The surface this nanobody covers on ribosome-binding factor A, from Gammaproteobacteria, combines a strand and the loop that follows it with parts of the neighbouring helices. All structures and outcomes here come from computation, and none has been measured in an experiment.

The target sequence, which may be one domain of the protein, is: MSTNSRLKRINEQLRQELSMLIRKEITDPRAMLVSITLVETVRDFSQAKVYVTYLGPDEERQEIIDLLHEYGPEFRRQLGKILRLRTIPRFHFVYDDLLEKSNAITSLITEAIRSDEQKAKEHPSEETSHSEFEDESKN

The starting nanobody is: QVQLVESGGGLVQAGGSLRLSCAASGFTVSIYNMAWYRQAPGKEREWVAAIFAGGGITKYADSVKGRFTISRDNAKNTVYLQMNSLKPEDTAVYYCYVKLGGDYWGQGTQVTVSA

Predicted starting complex, target first:
């Protein structure tokens, strides 16, 4: 119980500190378009997976990830001065497109509802309304 | 259909001001991160300003910070770029941009700042 709470607190602390270091240490102005969404640190603190988003063209995505990895040693050096951890993890930056996927899923659901409503209008509903919402595939 | 239509560009003297508009359709501007980019002749497209979903946190490239302001009007589904204290080096085509599963760009609006 307390180990899980400590790891969660450390992950959030790393997210906050890395976010500030990305803006402070990286001279490429595109670093300001990077946001960290989640940090997952392994229990022995040897590695941490850092999920990021980038507000810029998809063609730049890999370049931005590579840039973050290039600064990994510098991030660890600076965090060693700030954090009271015996081991600062090696960072593995990966792109997080969950927000984009979540919004796309919501839009698909909305479009499906509108399509079902249009079909109901095209098939007269005066007698009996058979709801298209009986289809369980709309979970 | 996702569509971005920029307007408000034109010719202005150095020190002047312009307000660019980006009218969006096919999505709700308040729930997506949006940005302005610009491209001068013979140069690569560069980021200028961003407005983030939800609380509307804004960020700016160093070259425009303090002079440009990005904002949005959710009722009009429109994002703005207020450009003050314009310089000749601000001359470029300005593009509205949104990422929503893919990259979406407007057609661009020309801004020309004369000395």
């Amino acid at each position: 119980m307390s180990t899980n709470s400590r790891l969660k607190r450390i992950n959030e602390q790393l997210r906050q500190e890395l976010s500030m270091l990305i803006r402070k240490e990286i001279t490429d102005p595109r670093a300001m378009l990077v946001s960290i969404t989640l940090v997952e640190t392994v229990r022995d603190f040897s590695q941490a997976k850092v999920y990021v988003t980038y507000l810029g063209p998809d063609e730049e995505r890999q370049e931005i990830i590579d840039l973050l990895h290039e600064y990994g040693p510098e991030f660890r050096r600076q965090l060693g001065k700030i954090l009271r951890l015996r081991t600062i993890p090696r960072f593995h930056f990966v792109y997080d497109d969950l927000l984009e996927k979540s919004n796309a899923i919501t839009s698909l659901i909305t479009e499906a509802i509108r399509s079902d409503e249009q079909k109901a209008k095209e098939h007269p509903s005066e007698e009996t309304s058979h709801s298209e919402f009986e289809d369980e595939s709309k979970n | 259909q996702v569509q971005l239509v920029e307007s408000g560009g034109g010719l202005v003297q150095a020190g002047g001001s312009l307000r660019l508009s980006c009218a969006a359709s096919g999505f709700t501007v308040s729930i997506y991160n949006m940005a302005w980019y610009r491209q001068a002749p013979g140069k690569e497209r560069e980021w200028v300003a961003a407005i983030f979903a939800g609380g509307g946190i804004t960020k700016y490239a160093d070259s425009v910070k303090g002079r440009f302001t990005i904002s949005r009007d959710n009722a009009k589904n429109t994002v703005y770029l207020q450009m003050n204290s314009l310089k000749p080096e601000d001359t470029a085509v300005y593009y509205c941009y949104v990422k929503l599963g893919g990259d979406y760009w407007g057609q661009g609006t020309q801004v020309t700042v004369s000395a």

Residues are numbered sequentially along each chain, without an antibody numbering scheme. In the starting model, the binder's N33, Y37, Y97, K99, D103 and W105 gather around the target's L55, G56, P57 and D58, while binder W47 and K59 lie against target M32. Each round makes one or more swaps in the parent, meaning the best design so far.

Round 1. How does a variant with G to N at position 102 and D to P at position 103, both in CDR3, compare with the parent in predicted affinity?

Result: It falls short, and the parent stays. Binder G102 only grazes target D58, but D103 rests against target P57 and D58 and hydrogen-bonds to the D58 backbone. The variant cannot be placed reliably on the target. Proline restricts the backbone and has no polar side chain, while replacing glycine removes flexibility, so either swap could be responsible.

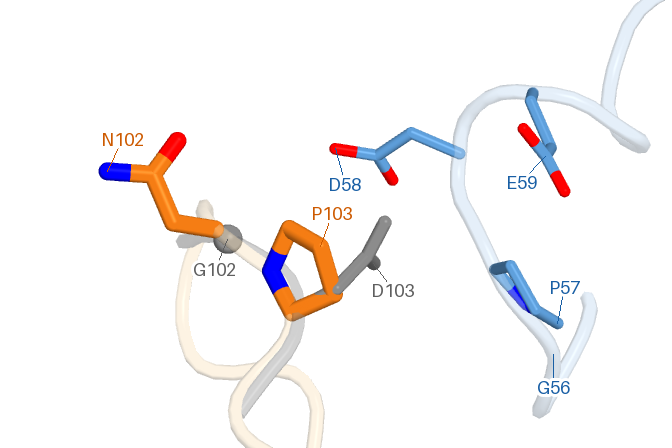
D to P at 103 and G to N at 102, laid onto the parent's pose near target P57 and D58, with old side chains gray, new ones orange and target residues blue. Only one of the repeated predictions is pictured each time, with dashes for its possible hydrogen bonds; only those that persist from model to model count as bonds in the text.

Round 2. Is A to F at position 35, in CDR1, likely to hurt the interaction?

Result: Yes, it is predicted to hurt, and the swap is dropped. Binder A35 just reaches target L55, and with phenylalanine no dependable binding arrangement emerges. A ring might seem a good partner for leucine, but there is probably too little room for one here.

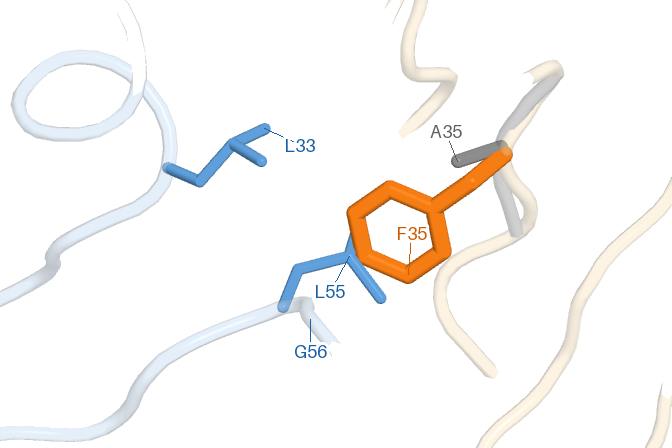
A to F at 35, laid onto the parent's pose beside target L33, L55 and G56.

Round 3. Is binding preserved with N to D at position 33, in CDR1, and Y to N at position 97, in CDR3?

Result: No, predicted binding is reduced, and neither swap is kept. Binder N33 lies against target L55. Binder Y97 covers target L55 and G56 and hydrogen-bonds to the G56 backbone. The variant's placement is uncertain. Asparagine probably lacks the reach and broad face of tyrosine, although this round cannot separate that loss from the new charge at 33.

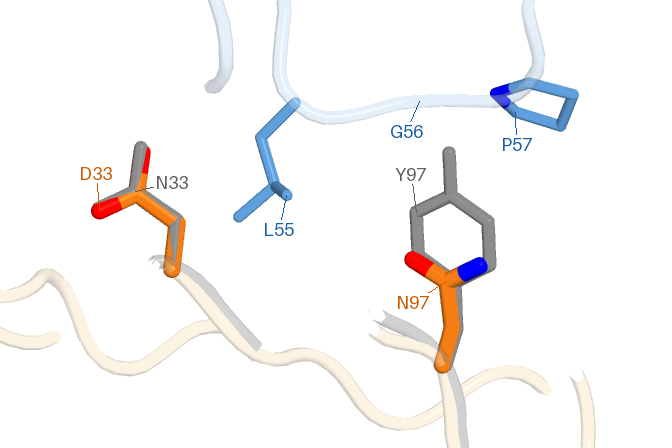
N to D at 33 and Y to N at 97, laid onto the parent's pose by target L55, G56 and P57.

Round 4. Does binding get worse or better with D to Y at position 103?

Result: Worse, the prediction says, so the parent stands. Binder D103 sits close to the like charge of target D58, which makes a neutral replacement look attractive. Yet tyrosine yields no trustworthy model of the complex. The aspartate's compact fit and backbone hydrogen bond may be worth more than the repulsion costs.

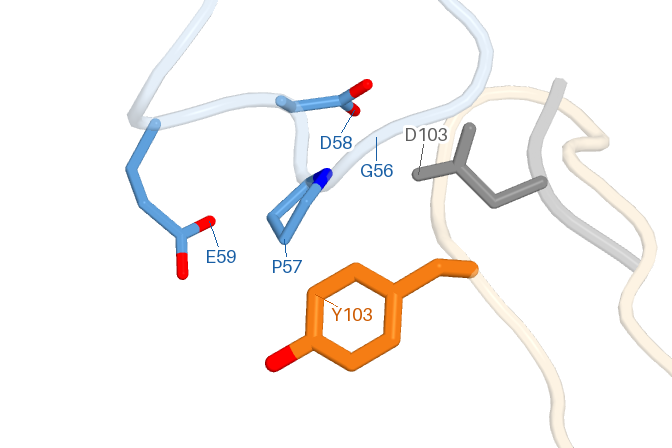
D to Y at 103, with target G56, P57, D58 and E59.

Round 5. Does G to A at position 101, in CDR3, retain, exceed or fall short of the parent's binding?

Result: It is predicted to fall short and is set aside. Binder G101 makes only glancing contact with target E100, and the alanine variant finds no settled position. So light a contact explains little. The loop may need a backbone shape that glycine adopts more easily.

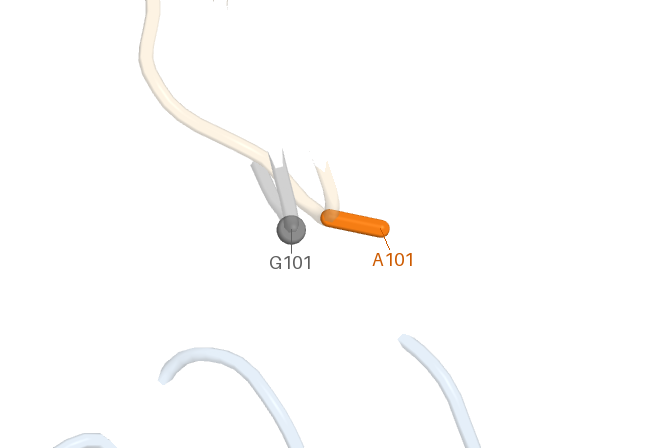
G to A at 101, laid onto the parent's pose, with no target residue near enough to draw.

Round 6. How does T to V at position 28, in CDR1, compare with the parent in affinity?

Result: It is predicted to outperform the parent and takes its place. The swap trades a hydroxyl for a methyl group on a similarly branched side chain. Neither residue keeps a steady contact with the target, so the contacts do not explain the gain.

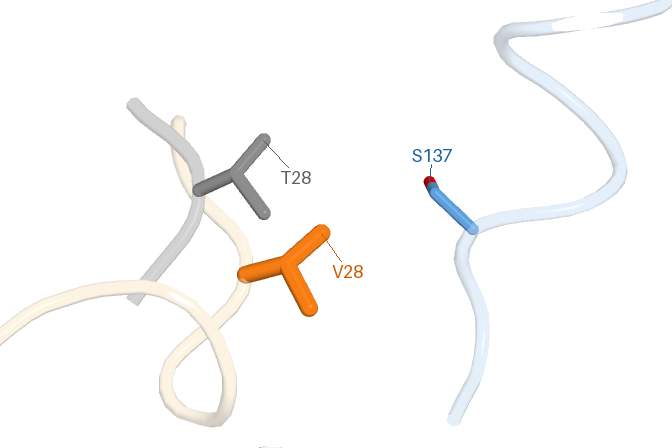
T to V at 28, with target S137.

Round 7. Is A to T at position 50, in CDR2, likely to hurt the interaction?

Result: Yes, the modelled loss is large, and the alanine stays. Binder A50 lightly touches target L33 and L55, and with threonine the complex cannot be modelled with confidence. A branched, partly polar side chain plausibly suits a narrow space beside these leucines poorly.

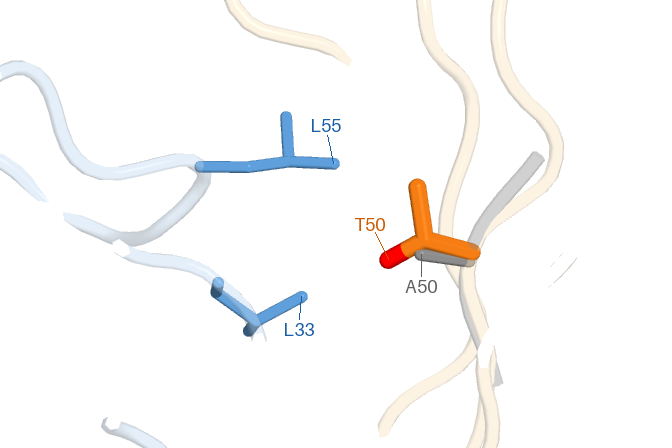
A to T at 50, laid onto the parent's pose next to target L33 and L55.

Round 8. Is binding preserved with L to I at position 100, in CDR3?

Result: Preserved and improved, by prediction, so this becomes the parent. Binder L100 has no lasting contact with the target, whereas I100 settles against target S107 in a helix. Isoleucine is the same size but branches nearer the backbone, which may present its hydrocarbon to the helix at a better angle.

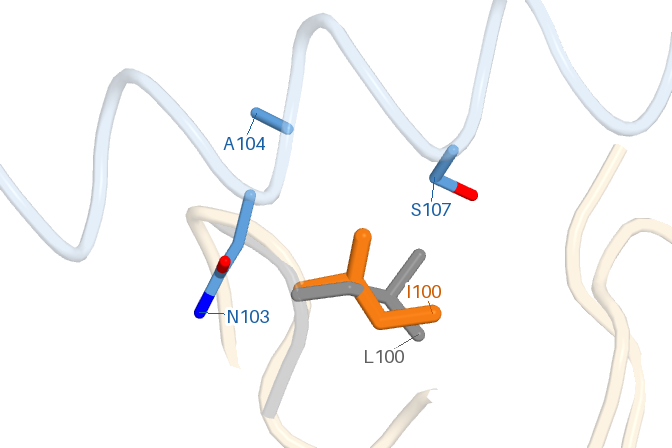
L to I at 100, with the old binder laid onto the new pose near target N103, A104 and S107.

Round 9. Does binding get worse or better with G to Y at position 26, F to L at position 27 and Y to F at position 32, all in CDR1?

Result: Much worse, as computed, and all three are discarded. Binder G26 skims target E111, and F27 skims target E111 and R114. Binder Y32, which starts out against target N103, by now rests on target S107 and hydrogen-bonds to its backbone. The variant has no well-defined position on the target. Losing the tyrosine hydroxyl could matter, but so could reshaping the loop at 26 and 27.

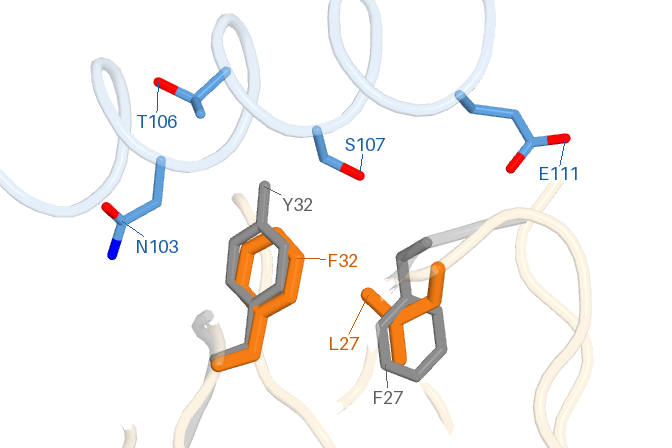
Y to F at 32 and F to L at 27, laid onto the parent's pose along target N103, T106, S107 and E111.

Round 10. Does a variant with Y to N at position 32 and M to F at position 34, both in CDR1, retain, exceed or fall short of the parent's binding?

Result: It is predicted to exceed it, and both swaps carry forward. Binder N32 hydrogen-bonds to target S107 in place of the tyrosine's packing and backbone bond, while position 34 only brushes target L55 before and after. Nearby, binder V28 gains a hydrogen bond from its backbone to target S107 and contact with target E111, and binder I31 meets target T106. A shorter polar residue may let CDR1 approach the helix, or phenylalanine may support the loop, so the credit belongs to the pair.

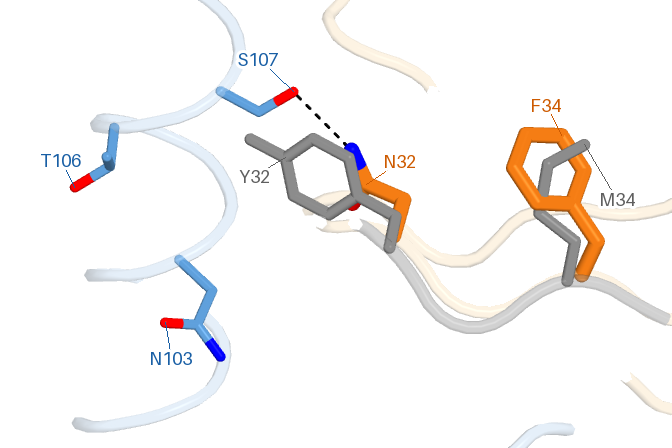
Y to N at 32 and M to F at 34, with target N103, T106 and S107.

Round 11. How does D to S at position 103 compare with the parent in affinity?

Result: Its predicted affinity is lower, so the aspartate remains. Serine keeps the hydrogen bond to the target's D58 backbone and removes the repulsion, but gives up the packing on target P57 and D58. Binder Y97 and K99 gain hydrogen bonds to the backbone of target L55 and Y54 respectively, and K99 also meets L55. Meanwhile binder A35 loses its packing on L55, Y37 its bond to the L55 backbone, and V28 its bond to target S107. The hydrogen bond at 103 seems insufficient without the snug fit around it.

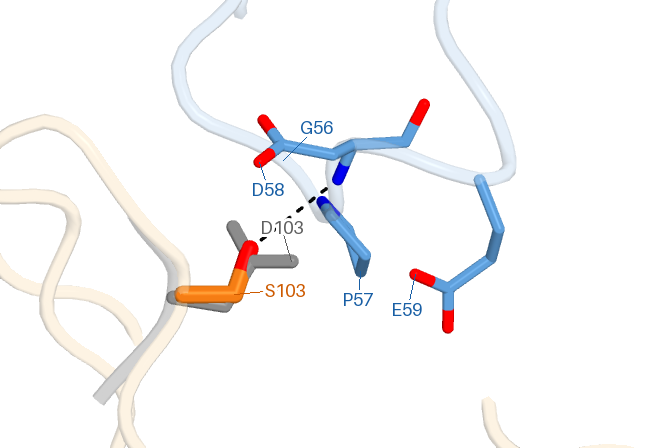
D to S at 103, beside target G56, P57, D58 and E59.

Round 12. Is Y to W at position 97 likely to hurt the interaction?

Result: Yes, it is expected to hurt severely, and the parent is unchanged. Binder Y97 packs against target L55 and G56 and bonds to the G56 backbone, whereas the tryptophan variant has no credible docking arrangement. The larger ring system lacks a hydroxyl and may crowd the target's loop. Together with round 3, this suggests that both tyrosine's size and its polar tip count.

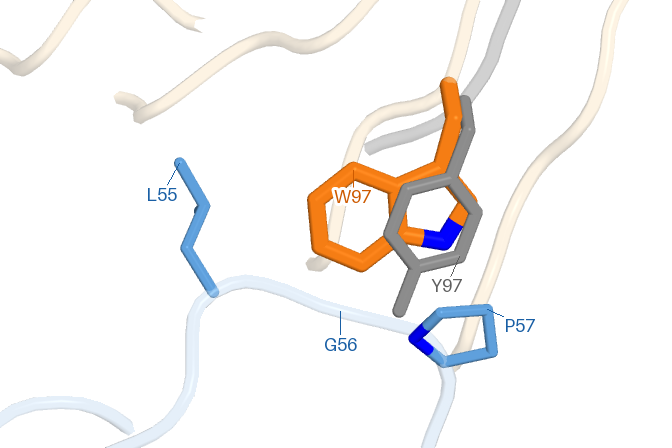
Y to W at 97, with target L55, G56 and P57.

Round 13. Is binding preserved with F to W at position 34?

Result: No, it is reduced in the prediction, and phenylalanine is retained. Either ring has only marginal contact with target L55, but the hydrogen bond from the binder's V28 backbone to target S107 disappears. The effect is probably indirect, with the extra bulk shifting CDR1.

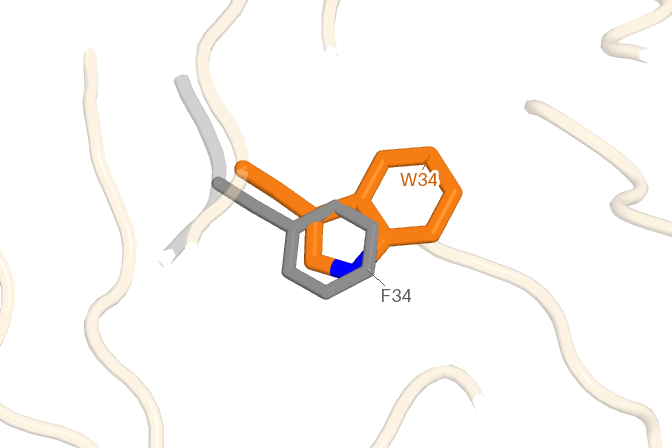
F to W at 34, with no target residue within drawing range.

Round 14. Does binding get worse or better with N to T at position 33 and D to V at position 103?

Result: The prediction is far worse, and neither swap survives. In the parent, binder N33 leans on target L55 and D103 fits against target P57 and D58. The variant gives no convincing complex. Valine's side chain cannot hydrogen-bond, and a loss would agree with the other swaps at 103, but the branched threonine may contribute too.

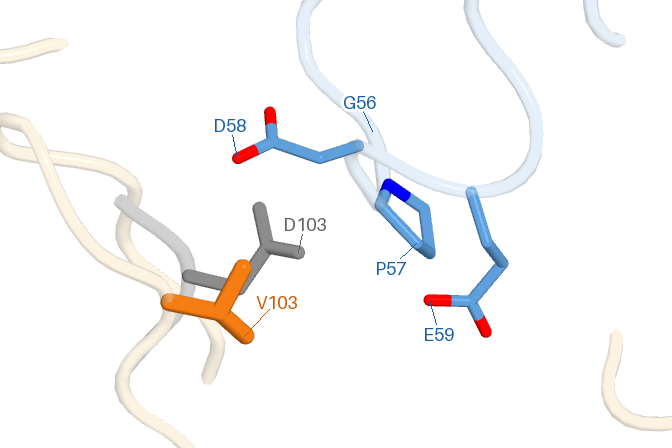
D to V at 103, laid onto the parent's pose near target G56, P57, D58 and E59.

Round 15. Does a variant with N to D at position 33, in CDR1, plus A to S at position 53 and I to T at position 57, in CDR2, retain, exceed or fall short of the parent's binding?

Result: It exceeds it in predicted binding, and all three swaps are kept. Binder D33 lies against target L55 just as the similarly shaped asparagine does. Positions 53 and 57 become more polar but have no steady target contact before or after. The contacts do not account for the gain, and no single swap can claim it. Aspartate is tolerated at 33 here, which hints that losing Y97 is the problem in round 3, though the parents differ.

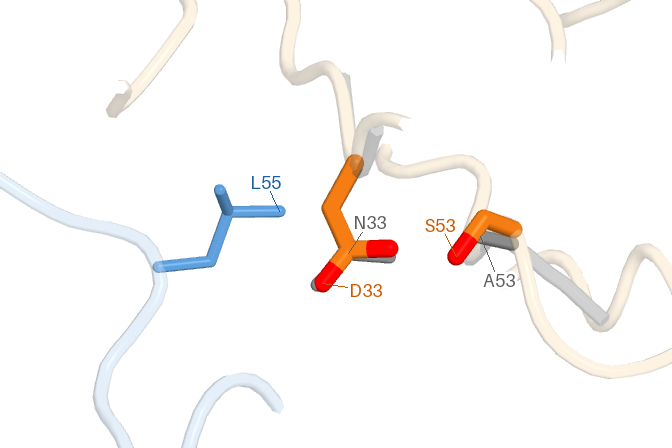
N to D at 33 and A to S at 53, with target L55.

This variant is the best overall, with a confidently modelled interface and predicted binding far better than at the start. It carries V28, N32, D33, F34, S53, T57 and I100.

The final sequence is: QVQLVESGGGLVQAGGSLRLSCAASGFVVSINDFAWYRQAPGKEREWVAAIFSGGGTTKYADSVKGRFTISRDNAKNTVYLQMNSLKPEDTAVYYCYVKIGGDYWGQGTQVTVSA

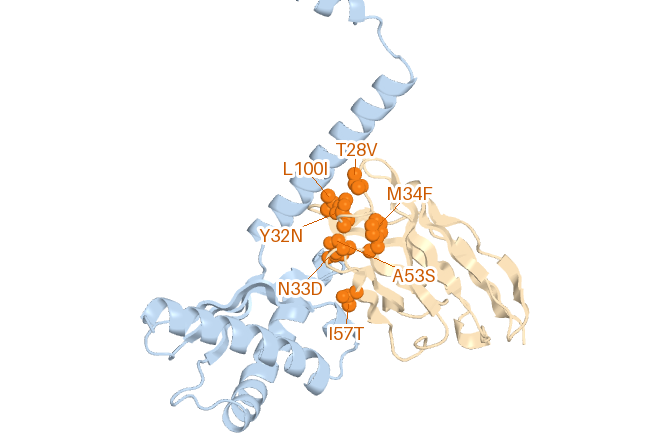
The whole final complex, with the target pale blue, the binder pale orange and side chains that differ from the start as orange spheres.

The predictions favor a binder that fits closely around the target's L55 to D58 and hydrogen-bonds to its backbone. That means tyrosine at binder 97, aspartate at 103 despite the neighbouring like charge, small alanines at 35 and 50, and a compact aspartate or asparagine at 33. Several binder residues that are never swapped complete the modelled interface. Y37 and W105 pack on target P57, F52 on target L55, and W47 on target P29, R30, M32 and L33. K59 bonds to the backbone of target M32, while K99 and R45 form salt bridges with target D58 and E59 respectively.

Along the target helix from A104 to T110, the models favor branched hydrophobic side chains at binder 28, 31 and 100, with a short polar N32 bonding to target S107, accompanied by F34. They argue against added bulk at binder 35 and 50, tryptophan at 34 or 97, and giving up G101 or D103.